Q: Which surface of the DUF4440 domain-containing protein from Eubacteriales does this nanobody cover?

Target: MSQEEKMVLETYQSFQQAMIDKDMDQLRKLTRESVIFTHMSGKKQTRDEFFDDIKNGILNYYQSNLLEVRITYEKPYFHLTGMSELKAKVYGITGTWRLPINQYYMKINGRYLLTGKEDL

Starting binder: QVQLQESGGGLVQAGGSLRLSCTYSGQTENIDLLGWFRQAPGKERETVATILPRYGSPQYADAVKGRFTISRDNAKDTVYLEMNSLKPEDTAVYYCASVDWDDDNKAELNWGQGTQVTVSS

This is the structural model for those sequences.
């Protein structure tokens, strides 16, 4: 794994931990405002909508395990795909789900940030 | 809003099988999750099985894994719970539930009325 791919993976893991900790400053620091979060139904939330639901206890994450990971460079993005196992209480339902990962990261001022593709 | 109606509960001998059905209606296009839950007398309601409609991914509680199967018939707006090798400890009221998005982009948890499953020795 290249050094850039390791840094992307580190950003992913830091973001997962920030969701678990409900660390709003870290969540914003690791993402661009343009990022869109896709839920299990395919419903999309803006960054602020998603973070507000974490802050307000609608979405609660307890554990995030990376089962499979692939990082490819698709200029100007790093495309992280894979499978995660997520232990959470979401919308009042506690469970552990295996969910696909499909995320894009962009290097900005020496940092790798989770981003939306429309900045592309 | 999503409305849910369960059916198929009843009395069955240990080792037997039942199939529960839950028909959902209303604004069903934004359902994140469908599931079966159960509550035995004096116990908290617990997850039995869930399915993610977009991905078709089922998840099961450890106590029912290998014995129960959740499935969905999208054409009939119906989710099923096939229960095999039933045990007396499976005796409970079984609830269908959905998590769905309303017109205000807020997720809601909706419950059916419940159906009784009783497993005798």
């Amino acid at each position: 794994m290249s050094q850039e791919e390791k840094m992307v993976l580190e950003t992913y893991q830091s973001f997962q931990q920030a969701m678990i900790d409900k660390d709003m400053d870290q969540l914003r620091k690791l993402t661009r405002e343009s990022v869109i979060f896709t839920h299990m139904s395919g419903k999309k939330q803006t960054r602020d909508e998603f973070f507000d639901d974490i802050k307000n206890g609608i979405l609660n994450y307890y554990q995030s395990n990376l089962l499979e990971v692939r990082i490819t460079y698709e200029k100007p993005y790093f495309h992280l795909t894979g499978m995660s196992e997520l232990k959470a209480k979401v919308y009042g339902i506690t469970g552990t789900w295996r969910l696909p990962i499909n995320q894009y990261y962009m290097k900005i001022n020496g940092r790798y940030l989770l981003t939306g593709k429309e900045d592309l | 809003q999503v409305q849910l109606q369960e059916s198929g509960g009843g009395l069955v001998q240990a080792g037997g099988s039942l199939r529960l059905s839950c028909t959902y209606s209303g604004q069903t296009e934004n359902i994140d999750l469908l599931g079966w839950f159960r509550q035995a007398p004096g116990k908290e309601r617990e997850t039995v099985a869930t399915i993610l409609p977009r991905y078709g991914s089922p998840q099961y509680a450890d106590a029912v894994k290998g014995r129960f199967t959740i499935s969905r018939d999208n054409a009939k707006d119906t989710v099923y719970l096939e229960m095999n090798s039933l045990k007396p400890e499976d005796t409970a009221v079984y609830y269908c539930a959905s998590v769905d998005w309303d017109d205000d982009n807020k997720a809601e948890l909706n419950w059916g009325q419940g159906t009784q499953v009783t497993v005798s020795s």

A: It covers mainly two stretches of strand and loop. One, from target His39 to Gln45, is largely polar apart from Met40. The other offers the target's hydrophobic Tyr91, Ile93, Trp97, Leu99 and Pro100. Numbering runs sequentially along each chain, without an antibody scheme. All structures and outcomes here are computed predictions, untested by experiment.

Q: How does the starting binder, our first reference, meet that surface?

A: In CDR1, Asp32 hydrogen-bonds to target Ser41, and Leu33 rests against target Ile93 and Trp97. CDR2 covers the target's Met40 and Trp97, while CDR3 reaches its Lys43 and Tyr91.

Q: Could glutamate in place of Asn30, with aspartate in place of Leu109, weaken the binder's interaction with the target?

A: Yes, it is predicted to weaken it. Asn30 in CDR1 only grazes target Ser41, whereas Leu109 in CDR3 lies against target Ile93. The variant cannot be placed reliably, so its contacts are unknown. A charge beside that hydrophobic side chain may be costly, but either mutation could be responsible.

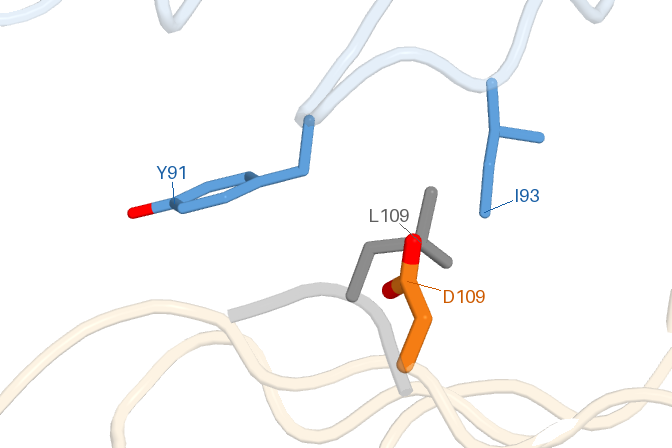
Aspartate in place of binder Leu109 near target Tyr91 and Ile93, with the old side chain gray, the new one orange and target residues blue. Dashes in these pictures mark polar contacts in a single prediction; the text counts only contacts that most of the models share.

Q: Does aspartate in place of Leu52, with tyrosine in place of Leu109, make the association less stable?

A: Yes, the modelled association becomes far less stable. Leu52 in CDR2 sits against target Met40 and Trp97, a nonpolar patch poorly suited to a carboxylate, and tyrosine may crowd target Ile93. With no dependable structure for the variant, both explanations are inferences.

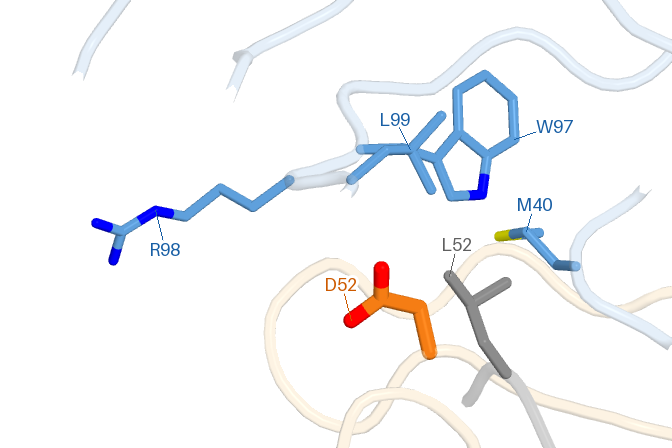
Aspartate in place of binder Leu52, with target Met40, Trp97, Arg98 and Leu99.

Q: Is complex formation favoured or disfavoured by phenylalanine in place of both Leu33 and Arg54?

A: Strongly disfavoured, in the predictions. Binder Leu33 meets target Ile93 and Trp97, and Arg54 in CDR2 lies along target Ser41. No convincing arrangement emerges with the two rings. Losing arginine's polar, flexible side chain may matter, though the pair cannot show that.

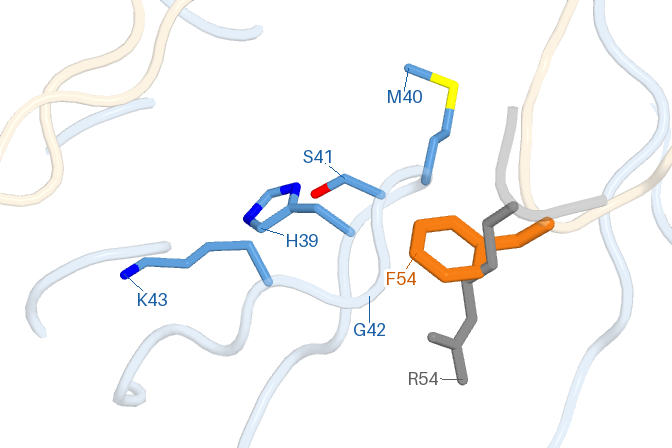
Phenylalanine in place of binder Arg54, with the variant laid onto the reference pose beside target His39 through Lys43.

Q: Could phenylalanine in place of Leu33, alone, give the binder a tighter hold?

A: No, a looser hold is expected, though the loss is smaller than with the pair. The variant's placement is again uncertain. In this reference, the ring may not fit where leucine meets target Ile93 and Trp97. The comparison also suggests that phenylalanine at binder position 54 adds a cost of its own.

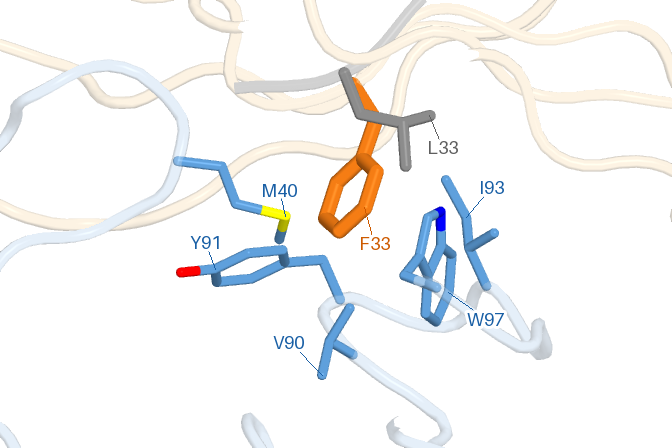
Phenylalanine in place of binder Leu33, with target Met40, Val90, Tyr91, Ile93 and Trp97.

Q: True or false: threonine in place of Ile31, with tyrosine in place of Arg54, makes a weaker binder.

A: True, it is predicted to become much weaker. Ile31 in CDR1 only brushes target Ser41, which binder Arg54 leans on, and the new contacts cannot be assigned. Another ring at position 54 fares badly, although the threonine might also disturb the shape of CDR1.

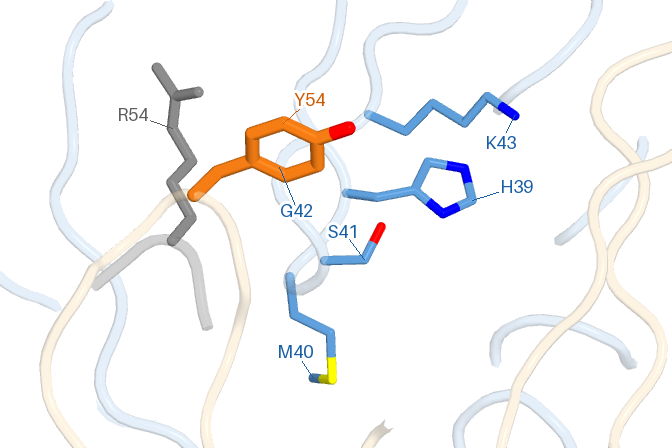
Tyrosine in place of binder Arg54, beside target His39 through Lys43.

Q: Could isoleucine in place of Leu52, with glycine in place of Ala107, weaken the interaction?

A: Unlikely; the pair is predicted to strengthen it, and this variant becomes the reference. Binder Ile52 keeps leucine's contacts with target Met40 and Trp97, while Gly107 in CDR3 mostly gives up alanine's contact with target Tyr91. Target Met40 loses binder Tyr55, but gains packing from binder Leu33 and a hydrogen bond between its backbone and binder Asp32. Better seating around Met40 may explain the gain, which cannot be credited to either mutation alone.

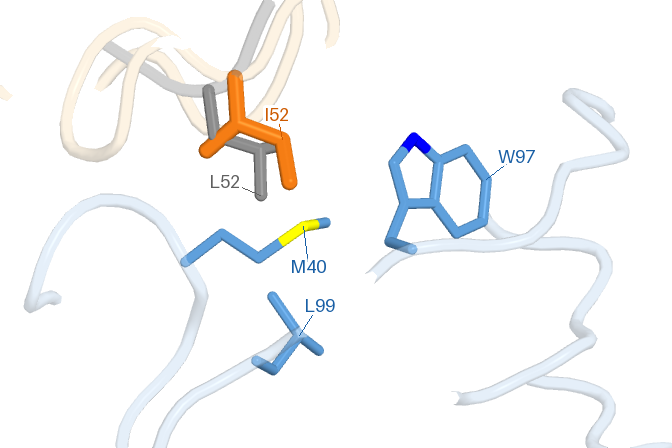
Isoleucine in place of binder Leu52, with target Met40, Trp97 and Leu99.

Q: Does arginine in place of Asp32, with tyrosine in place of Leu33, make the association less stable?

A: Yes, far less stable by prediction. Binder Asp32 hydrogen-bonds to the backbone of target Met40 and Ser41 and to the serine's side chain, while binder Leu33 touches target Met40 and Trp97. The variant has no trustworthy pose. A long, positive arginine probably cannot reproduce those bonds, and tyrosine adds bulk next door.

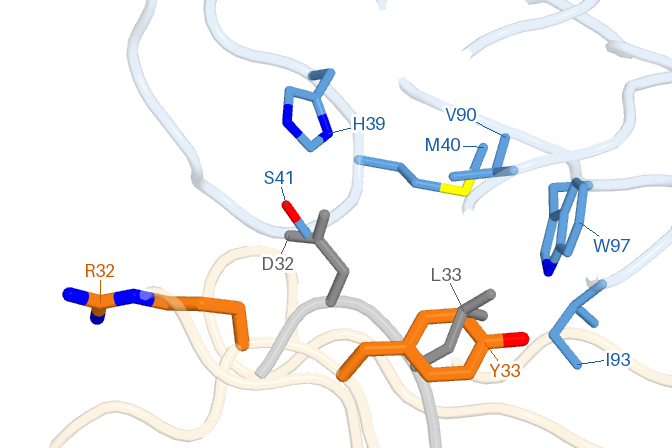
Arginine in place of binder Asp32 and tyrosine in place of Leu33, near target Met40, Ser41, Ile93 and Trp97.

Q: Is complex formation favoured or disfavoured by asparagine in place of Asp32, with lysine in place of Arg54?

A: Heavily disfavoured in the model. Binder Asn32 still touches target Met40 but loses aspartate's hydrogen bonds, and Lys54 only skims the target loop where arginine presses on Met40, Ser41 and Gly42. New contacts elsewhere, including a salt bridge from binder Lys106 to target Asp53, do not compensate. Even conservative mutations can be costly: asparagine replaces an accepting oxygen with a donor group, which plausibly breaks the network.

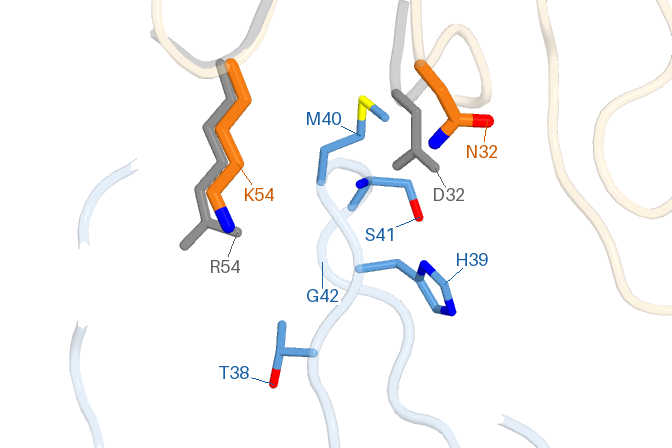
Asparagine in place of binder Asp32 and lysine in place of Arg54, beside target Thr38 through Gly42.

Q: Could tyrosine in place of Leu33, by itself, tighten the hold?

A: No, the computed hold is much looser. Leucine fits against target Met40 and Trp97, and no reliable placement is found with tyrosine. Its bulk, or a hydroxyl buried among nonpolar side chains, could be the problem.

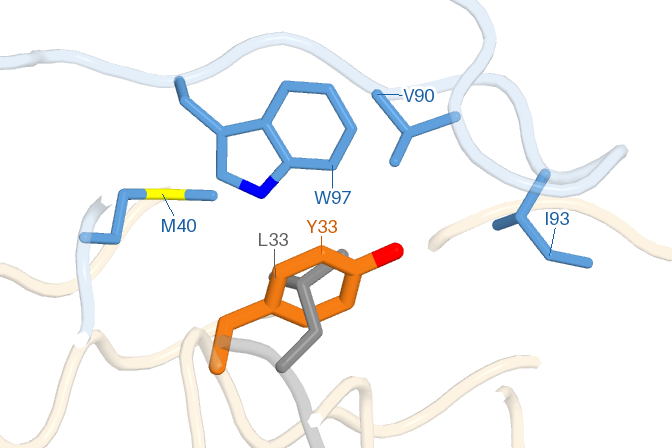
Tyrosine in place of binder Leu33, with target Met40, Val90, Ile93 and Trp97.

Q: True or false: alanine in place of Leu33, with aspartate in place of Glu108, makes a weaker binder.

A: True, weaker binding is predicted. Binder Ala33 loses target Met40 and Trp97 and scarcely reaches Ile93, while position 108 in CDR3 loses its faint contact with target Tyr91. The binder shifts, bringing its Tyr55 onto target Trp97 but breaking its Asp32 bonds to the target backbone. Alanine may be too small to keep CDR1 seated, although its effect is not isolated.

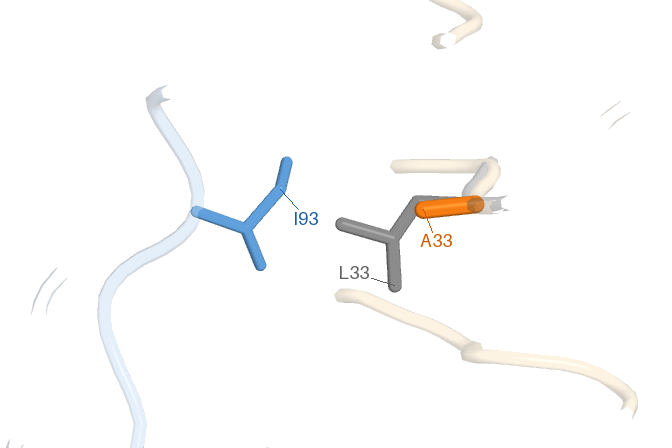
Alanine in place of binder Leu33 near target Ile93, with the old binder laid onto the new pose.

Q: Could glutamine in place of Glu29, with methionine in place of both Arg54 and Val99, weaken the interaction?

A: Yes, weakening is expected. In CDR1, Gln29 loses a glancing contact with target Ser41. Binder Met54 keeps target Ser41 and Gly42 but not Met40, and Met99 in CDR3 reaches target Ile93 as well as Tyr91. The pose moves, and binder Asp32 trades its bonds to the target backbone for a salt bridge with target Lys43, apparently a poor exchange.

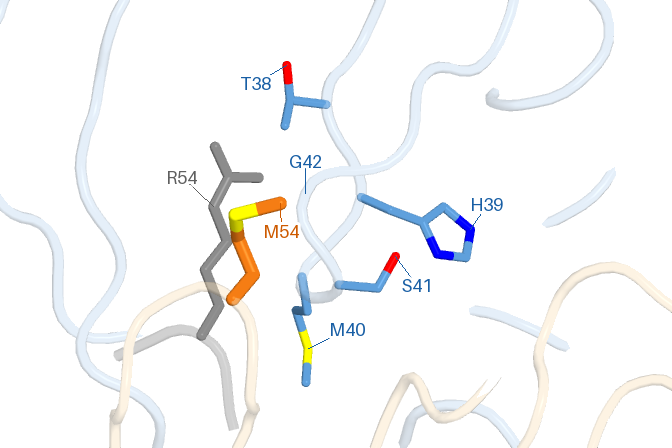
Methionine in place of binder Arg54, beside target Thr38 through Gly42.

Q: Does phenylalanine in place of Asn30 make the association less stable?

A: No, the predicted association becomes more stable, and the mutation joins the reference. Asparagine hardly reaches target Ser41 and Lys43, whereas the ring lies across Ser41, Gly42 and Lys43. Glycine leaves the target backbone exposed, and this, with lysine's hydrocarbon stem, probably suits a flat aromatic face.

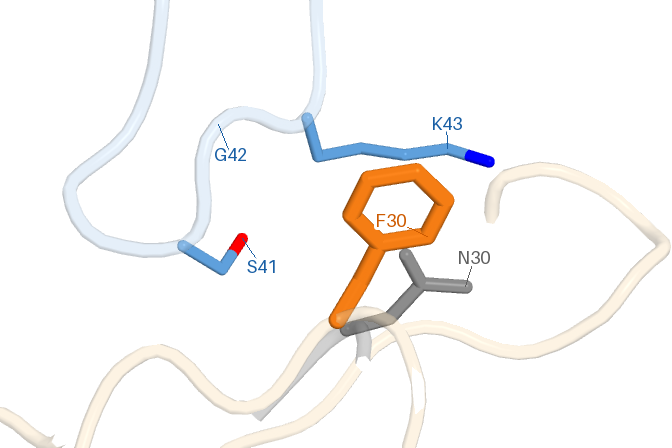
Phenylalanine in place of binder Asn30, with target Ser41, Gly42 and Lys43.

Q: Is complex formation favoured or disfavoured by phenylalanine in place of Leu33, serine in place of Asp104 and histidine in place of Glu108?

A: Favoured, the model predicts, and all three enter the reference. Binder Phe33 keeps target Met40 and Trp97 and adds Val90 and Ile93. In CDR3, position 104 still has no lasting contact and position 108 still just grazes target Tyr91, though two negative charges are gone. Binder Arg54 also gains a hydrogen bond to the backbone of target His39.

The same phenylalanine is unfavourable in the starting binder, so its fit seems to depend on context. The mutations already retained, or its two companions, may help accommodate it.

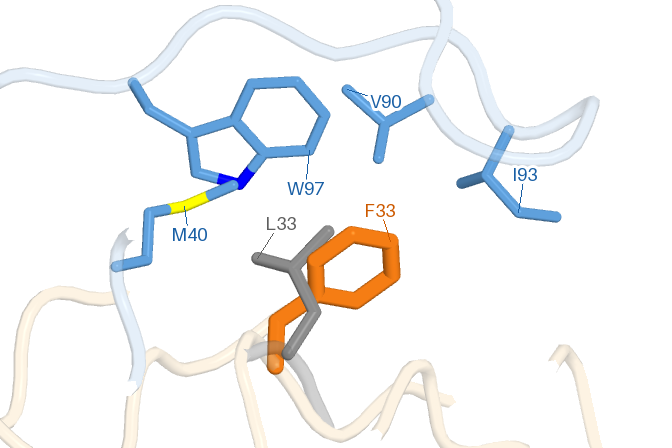
Phenylalanine in place of binder Leu33, with target Met40, Val90, Ile93 and Trp97.

Q: Could serine in place of Asn105 give a tighter hold?

A: No, the predicted hold stays similar, and the reference is unchanged. Asn105 in CDR3 hydrogen-bonds to and rests against target Lys43, which the shorter serine hardly reaches. A new bond from the backbone of binder Asp102 to that lysine may offset the loss.

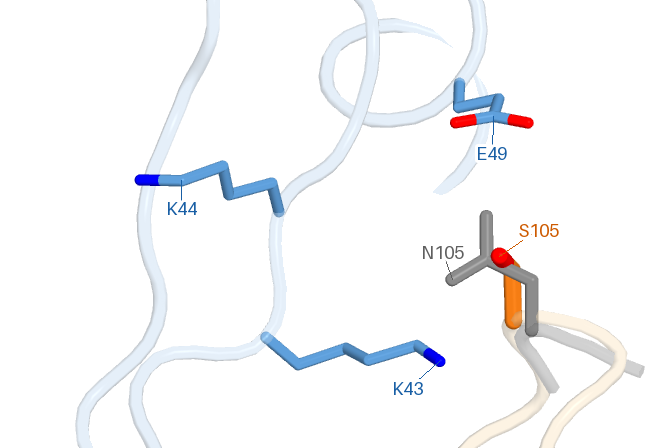
Serine in place of binder Asn105, with target Lys43, Lys44 and Glu49.

Q: True or false: serine in place of Asp32, with isoleucine in place of Trp101, makes a weaker binder.

A: True, modelled binding weakens. Binder Ser32 hydrogen-bonds to target His39 instead of Met40 and Ser41. In CDR3, Ile101 keeps target His39 and Lys43 but swaps Gln45 for Tyr91. Binder Phe33 also loses target Ile93. The missing aspartate network is a likely cause, though losing tryptophan's broad ring may contribute.

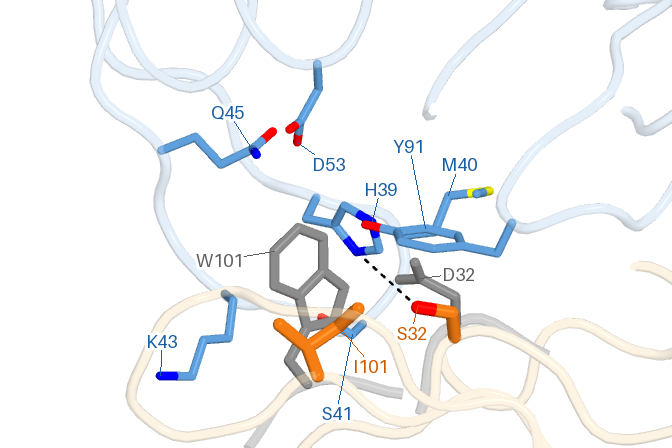
Isoleucine in place of binder Trp101 and serine in place of Asp32, near target His39, Met40, Ser41, Lys43, Gln45 and Tyr91.

Q: Which design comes out best overall?

A: The one carrying Phe30, Phe33, Ile52, Ser104, Gly107 and His108. It is predicted to bind far better than the start, with moderate confidence in its interface.

Its sequence: QVQLQESGGGLVQAGGSLRLSCTYSGQTEFIDFLGWFRQAPGKERETVATIIPRYGSPQYADAVKGRFTISRDNAKDTVYLEMNSLKPEDTAVYYCASVDWDDSNKGHLNWGQGTQVTVSS

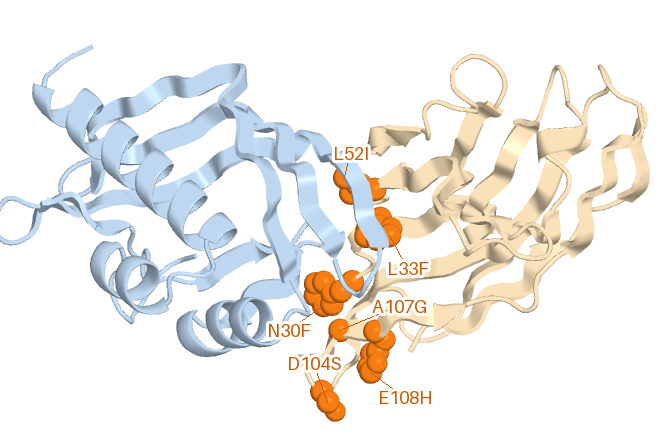
The whole final complex, with the target pale blue, the binder pale orange and side chains that differ from the start as orange spheres.

Q: What does this target want from a binder?

A: Along the target's His39 to Gln45, the predictions favour binder Asp32 bonding to the loop backbone, flanked by a flat ring at position 30, arginine at 54 and tryptophan at 101. Over the target's Met40, Tyr91, Ile93 and Trp97, they favour well-fitted hydrophobic side chains: binder Ile52, Leu109 and, where its surroundings allow, Phe33. Binder position 105 accepts asparagine or serine.

They argue against tyrosine at binder position 33. Less directly, since these mutations come in combinations, they discourage replacing Asp32 or Arg54, shrinking position 33 to alanine, and putting aspartate at 52 or 109.